# Reading a minibinder interface on ribosomal protein uL18

The target is the large ribosomal subunit protein uL18 from Treponema denticola, and the starting design is a helical minibinder of 71 residues. The structures are model-generated, and all effects on binding are predicted from them rather than measured.

Target sequence: MDKKRNDKDRKRFKRKMHIRKSIFGTAERPRMTVFRSNKRISVQVIDDVEGKTLAAVSTMEEALRSLKVNVESGAKVGEEIGKRLKEKNIDTVVFDRNGYLYHGVVKAVADGARKTGIKF

Starting design: GPSMPEKIFNVINGIYVYKRDKDMMEKMFDLLEEYLKTKDDEKIKKKILETIKEYAGDDEEYLEYLLKALQ

Predicted starting complex, target first:
């Protein structure tokens, strides 16, 4: 009885973490996640094995602060994260849409990264 | 070790994979913005810890998970 309750608690903990195998990044094929709000566009590239951010881009950065939340700026953000990934010898990512539909700003980020040679 | 922006992004990822708490993630992005303007490591670290404790409440597993991500 008590042992089964402890197993139930472990399983509930794993469910609290939104870990999905189809959106799981590694050092060789990390997870690219797009965050979009009314204020900003940010992109994070994660090694889920280590729990570490390998690269990131945000419109909060001084060089990108003039960008708005729109398709044109999404493409520029995508191009920038693609360049940073190439500098780290990362050619391939798993794209995580973060629950957004694949169009508009989110698609623009992906397309911008593809222009630098990043494969999904 | 990791820079303050990297630590903040690690915490954001932790929030994302654990609960996807959008309000908490937005708070963390606000703190990233403040760090980029002030470069005050001590002040920002304290604010990150306050935010983590506020949102985790009595969820000790979540708290421990996010504190590890901050390191």
């Amino acid at each position: 009885m008590d042992k089964k309750r402890n197993d139930k608690d472990r399983k509930r903990f794993k469910r609290k973490m939104h870990i999905r195998k189809s959106i799981f990044g590694t050092a060789e094929r990390p997870r690219m996640t797009v965050f979009r709000s009314n204020k900003r566009i940010s992109v994070q590239v994660i090694d889920d094995v280590e729990g570490k951010t390998l690269a990131a881009v945000s419109t909060m950065e001084e060089a990108l602060r003039s960008l708005k939340v729109n398709v044109e700026s999404g493409a520029k953000v995508g191009e920038e994260i693609g360049k940073r990934l190439k500098e780290k010898n990362i050619d391939t990512v798993v794209f995580d849409r973060n629950g957004y539909l694949y169009h508009g700003v989110v698609k623009a980020v992906a397309d911008g990264a593809r222009k630098t040679g990043i494969k999904f | 070790g990791p820079s303050m922006p990297e630590k903040i992004f690690n915490v954001i990822n932790g929030i994302y994979v654990y609960k996807r708490d959008k309000d908490m993630m937005e708070k963390m992005f606000d703190l990233l913005e403040e760090y980029l303007k002030t470069k005050d490591d001590e002040k920002i670290k304290k604010k990150i810890l306050e935010t983590i404790k506020e949102y985790a409440g009595d969820d000790e597993e979540y708290l421990e998970y996010l504190l590890k991500a901050l390191q």

The binder lies mainly against the target's strands. On its first helix, F9 rests on target Q44, T53 and A56, and I12 on target F35, while N10 and N13 hydrogen-bond to target T53 and R31, respectively. On its second helix, F29, L32 and L36 gather around target M60, and E26, D30 and E33 form salt bridges with target R40. This design is the first lead, and substitutions always refer to the binder.

## Variant 1

In this binder, P5M, E6L, N10D and V17Q together boost predicted binding. P5 has no steady contact, whereas M5 reaches target A56, V57 and E61, and L6 settles on target A55. D10 keeps the hydrogen bonds to target T53 and adds a salt bridge to K52. Q17 hydrogen-bonds to target D48. These gains plausibly outweigh binder Y16 losing target T33 and D96, though none is isolated. This becomes the current lead.

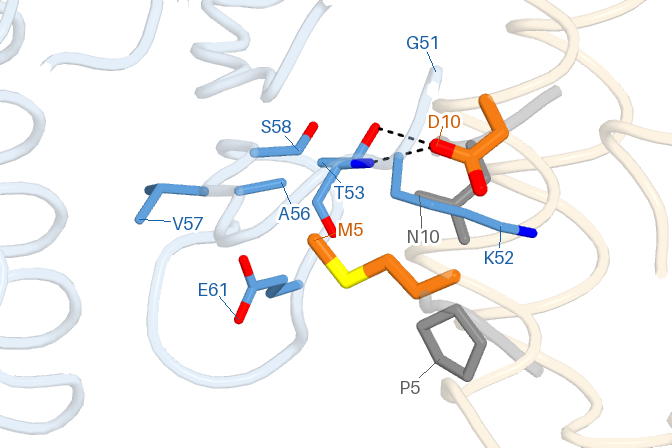
N10D and P5M near target K52, T53, A56 and E61, with old side chains gray, new ones orange and target residues blue. In every panel, a dashed line is a polar contact in that particular model; only those that persist from model to model count as bonds in the text.

## Variant 2

The predicted consequence of M25F and E33L is greatly weakened binding. In the lead, M25 touches target F35, and E33 pairs with target R40 while resting on M60. Leucine cannot form that salt bridge, and phenylalanine may crowd F35, but no reliable pose emerges to check either idea. The lead stands.

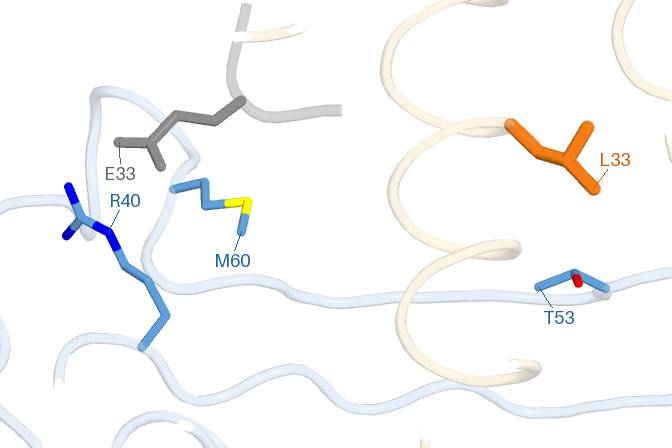
E33L, overlaid on the earlier pose, near target R40 and M60.

## Variant 3

For binding to the target, M5V, D10E, N13S and Q17K are predicted to be very harmful. The model cannot place this variant with confidence. Valine and serine may be too short to preserve the contacts of M5 and N13, while glutamate may overshoot the position D10 holds beside target K52 and T53. All are discarded.

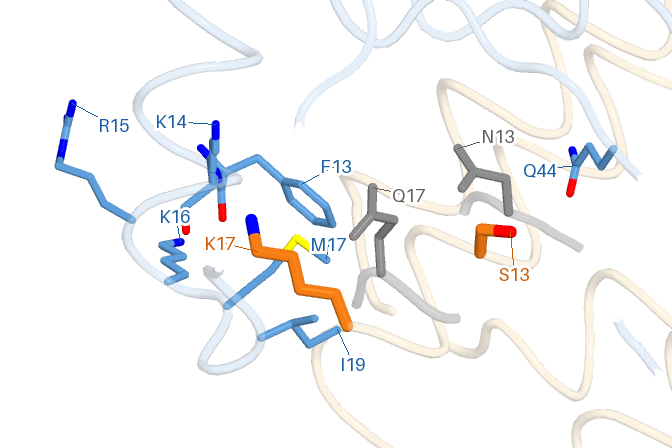
Q17K and N13S, overlaid on the earlier pose, with target K16, M17, I19 and Q44.

## Variant 4

Here, Q17R and E33S sharply reduce predicted binding and leave the pose uncertain. Serine gives up the charge that pairs with target R40. Arginine replaces a neutral hydrogen-bond partner of target D48 and may be repelled by nearby target R20 and R31. Neither is kept.

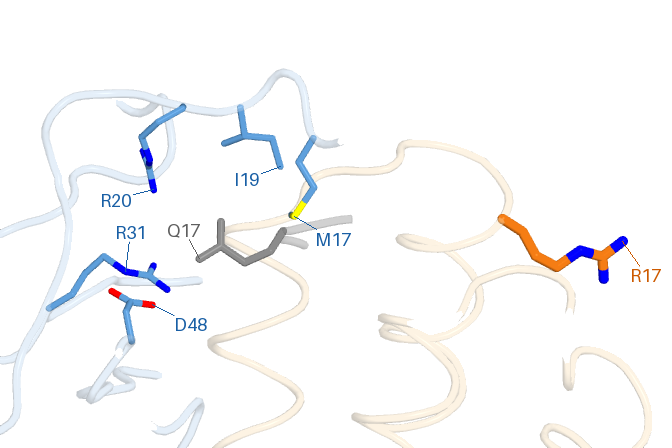
Q17R, overlaid on the earlier pose, near target R20, R31 and D48.

## Variant 5

The consequence of Y16N and D41E is stronger predicted binding. The smaller N16 retains tyrosine's hydrogen bond to target N98 and also touches F35, suggesting that a compact polar group suffices here. Position 41, on the third helix, has no steady target contact either way. Elsewhere, binder D30 gains a salt bridge to target R40. Both substitutions enter the current lead.

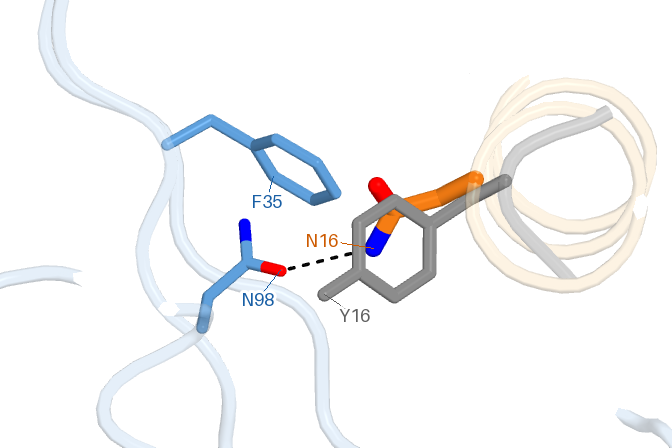
Y16N beside target F35 and N98.

## Variant 6

For predicted binding, M5Y and Y65V are essentially inconsequential. Y5 still lies against target A56 and E61, trading the V57 contact for hydrogen bonds to E61 and the S58 backbone. V65 loses tyrosine's contact with target M17, and binder D10 loses its salt bridge. Gains and losses may cancel, and the lead is unchanged.

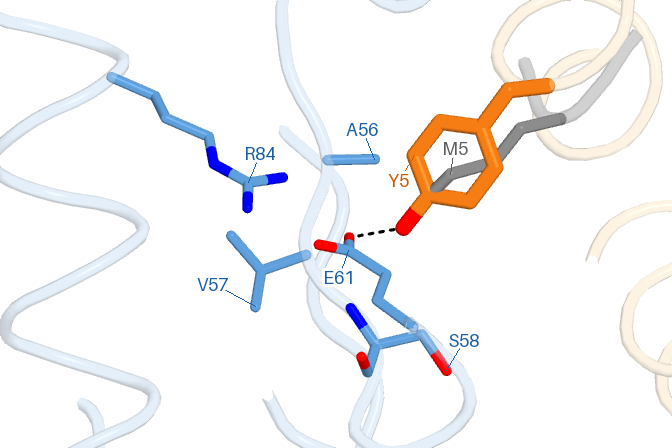
M5Y near target A56, V57, S58 and E61.

## Variant 7

In this binder, I12P, N16A and E33A greatly reduce predicted binding, with no dependable pose. Proline probably distorts the first helix where I12 meets target F35. The alanines remove the groups that bond to target N98 and R40. The lead stays.

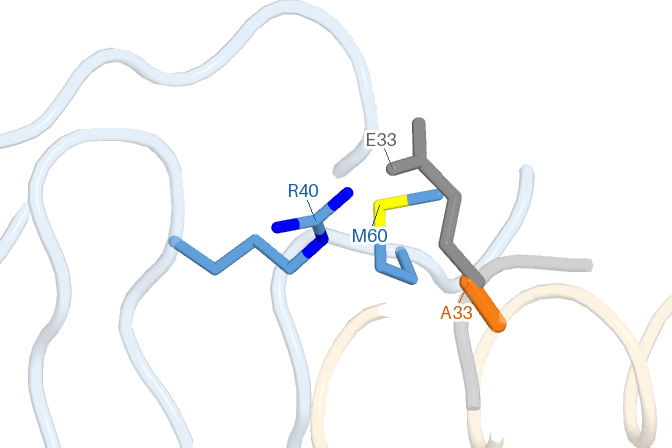
E33A near target R40 and M60.

## Variant 8

The predicted consequence of K7R, G14A and M28L is strengthened binding. None of these positions steadily touches the target, before or after. Binder N16 and M25 even lose contact with target F35, as does Y18 with target M17, so contacts do not explain the gain. Alanine favors helices more than glycine does and may steady the fold. All three join the current lead.

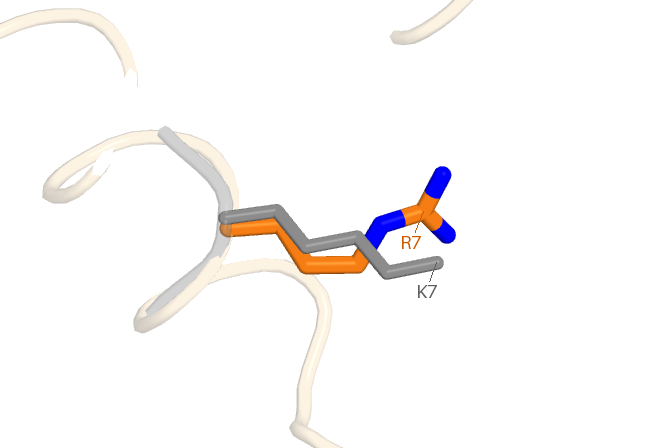
K7R, with no target residue close enough to draw.

## Variant 9

For binding, I12V and N13K are predicted to be strongly harmful. The shorter V12 leaves target F35 and only grazes Q44. K13 keeps contact with target I46 but exchanges the R31 hydrogen bond for one to the G51 backbone, an apparently poor trade. Both are dropped.

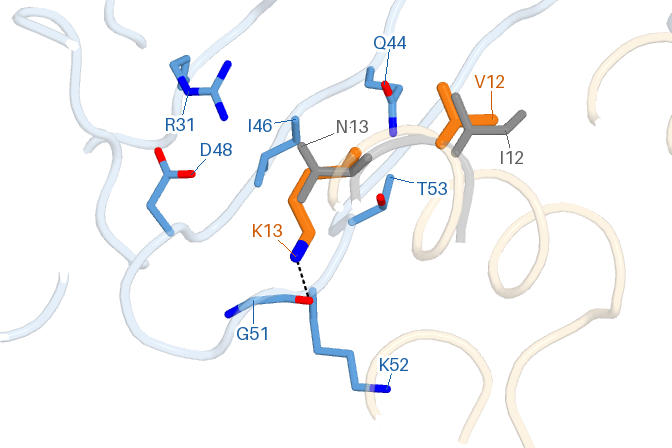
N13K and I12V near target R31, Q44, I46 and G51.

## Variant 10

Together, L6D, F9V, N13M and F29Y severely reduce predicted binding, and no trustworthy pose results. Valine probably cannot fill the space F9 occupies across target S42, Q44, T53 and A56. Methionine lacks the amide that bonds to target R31, and the other substitutions add polarity against target A55, F35 and M60. The lead is retained.

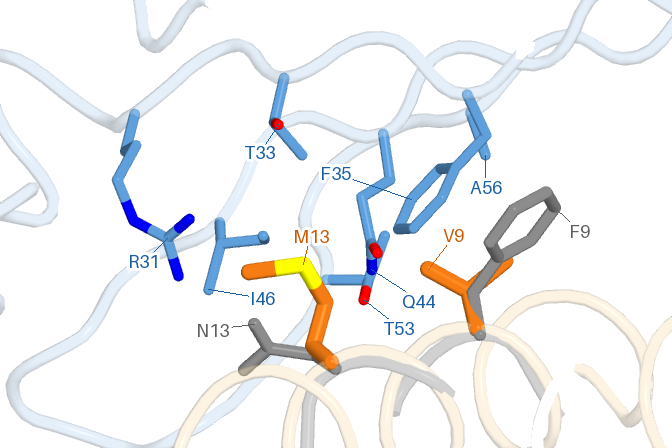
F9V and N13M, overlaid on the earlier pose, near target R31, Q44, I46 and A56.

## Variant 11

The consequence of F9I, D10Q and N13H is much weaker predicted binding, again without a settled pose. Isoleucine is hydrophobic but lacks phenylalanine's broad ring. Glutamine removes the charge facing target K52, and histidine may fit poorly between target R31 and I46. None carries forward.

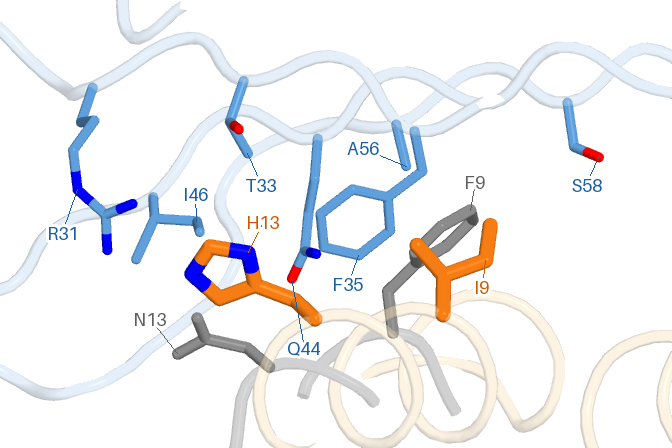
F9I and N13H near target R31, Q44, I46 and A56.

## Variant 12

For predicted binding, L6F, F29Y and E33P are very harmful. F6 extends from target A55 onto T53 and L54, but binder M5 loses A56 and V57. Y29 leaves target M60 for R40 and S42. P33 cannot pair with target R40 and probably strains the second helix. New salt bridges from binder E26 and D30 to R40 do not rescue the variant, and the lead holds.

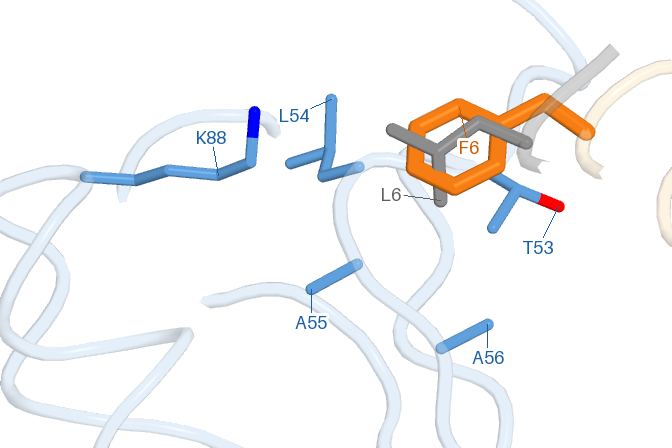
L6F near target T53, L54 and A55.

## Variant 13

In this binder, N13D, Q17L and Y18F greatly reduce predicted binding. D13 forms a salt bridge with target R31 but also sits near the negative D48, which may offset that attraction. L17, like the lead's glutamine, only brushes the target, and F18 loses tyrosine's contact with target F13. These are set aside.

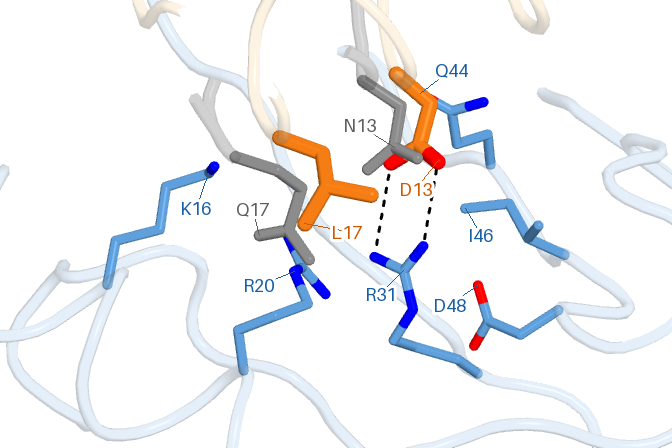
N13D and Q17L near target R20, R31, I46 and D48.

## Variant 14

The predicted consequence of M5K, N16K, Q17I and R20G is severely weakened binding, with no convincing pose. Glycine removes a positive charge near target K16, but the lysines add two against a basic protein. They may also disrupt the packing at position 5 and the bond from position 16 to target N98. The lead remains.

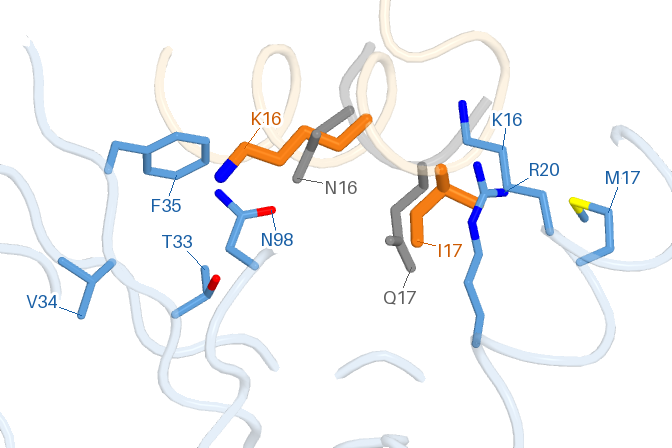
Q17I and N16K, overlaid on the earlier pose, near target K16, R20, F35 and N98.

## Variant 15

For binding, D10N, Y18D, R20Q and L32Y are predicted to be highly harmful. N10 keeps the bonds to target T53 but loses K52. D18 gains a salt bridge to target R5, Q20 bonds to target N98, and Y32 stays on target M60. However, the pose shifts, with binder M5 losing target V57 and E61, and I12 losing F35. That packing may matter more than the new bonds. Nothing is kept.

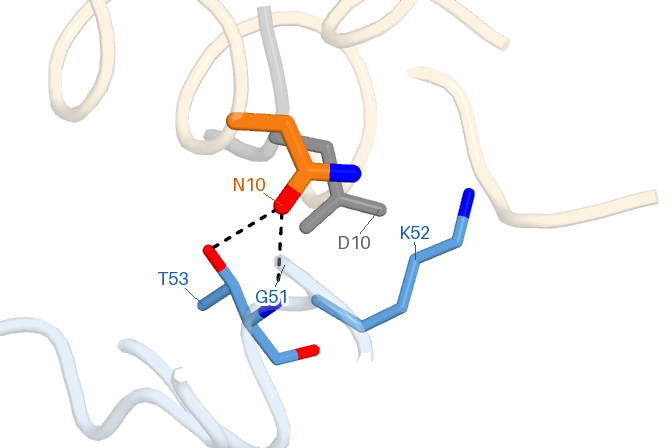
D10N beside target G51, K52 and T53.

## Variant 16

Combined, M5E, I12V, M25L and L32S sharply reduce predicted binding and leave the placement unresolved. E5 would bring negative charge toward target E61, while V12 and S32 offer less hydrophobic surface to target F35 and M60. M25 only skims F35 in the lead, so leucine's role is unclear. The lead is unchanged.

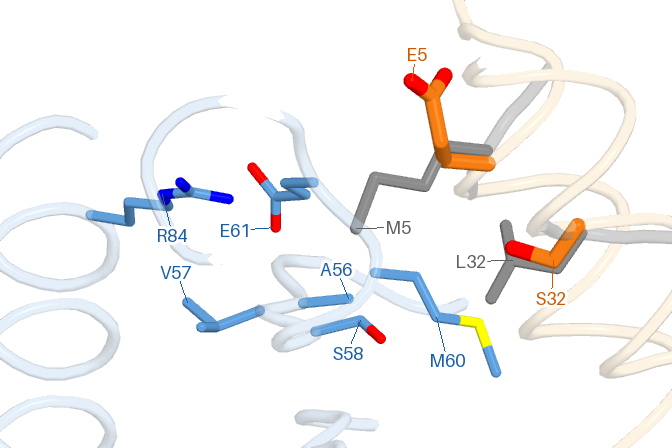
M5E and L32S, overlaid on the earlier pose, near target V57, M60 and E61.

## Variant 17

The consequence of L6R, D10F and L32A is far weaker predicted binding. R6 trades target A55 for a bond to the L54 backbone and approaches the positive K88. F10 lies on target I46, G51 and K52 but forfeits aspartate's polar bonds. A32 still touches target M60, yet the binder shifts and M5 loses its packing. These substitutions are rejected.

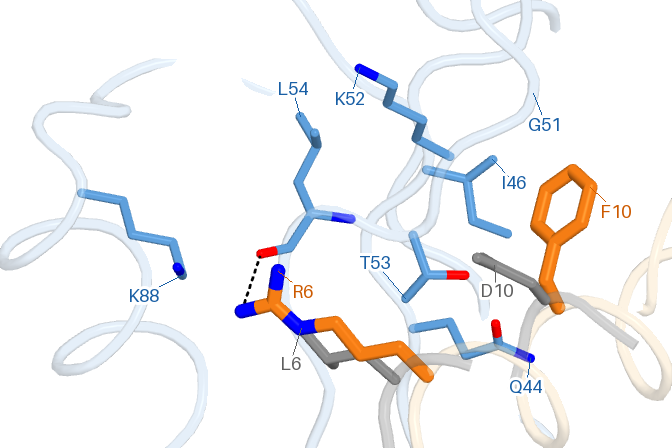
D10F and L6R near target K52, T53, L54 and K88.

## What this target wants

The best design is variant 8, carrying P5M, E6L, K7R, N10D, G14A, Y16N, V17Q, M28L and D41E. Its modelled interface is confident, and its predicted binding is far better than the starting design's.

Final design: GPSMMLRIFDVINAINQYKRDKDMMEKLFDLLEEYLKTKDEEKIKKKILETIKEYAGDDEEYLEYLLKALQ

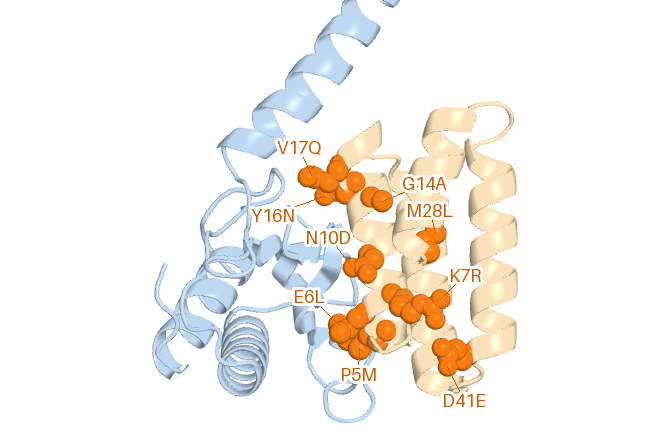
The final complex, with the target pale blue, the binder pale orange and side chains that differ from the start as orange spheres.

Because substitutions come in groups, preferences at single positions are inferences. On the first helix, the predictions favor a large uncharged residue at 5 (methionine, with tyrosine apparently tolerated), leucine at 6, phenylalanine at 9 and isoleucine at 12, covering the target's strands. Between these, they favor short polar groups: aspartate at 10 for target K52 and T53, and asparagines at 13 and 16 for target R31 and N98.

On the second helix, they favor F29, L32 and L36 around target M60, with E33 facing target R40. Every variant replacing binder F9, I12, N13 or E33 fares far worse in the predictions. They also argue for avoiding proline within these helices, smaller hydrophobic anchors, charges placed beside like charges, and new polar bonds gained at the expense of existing packing.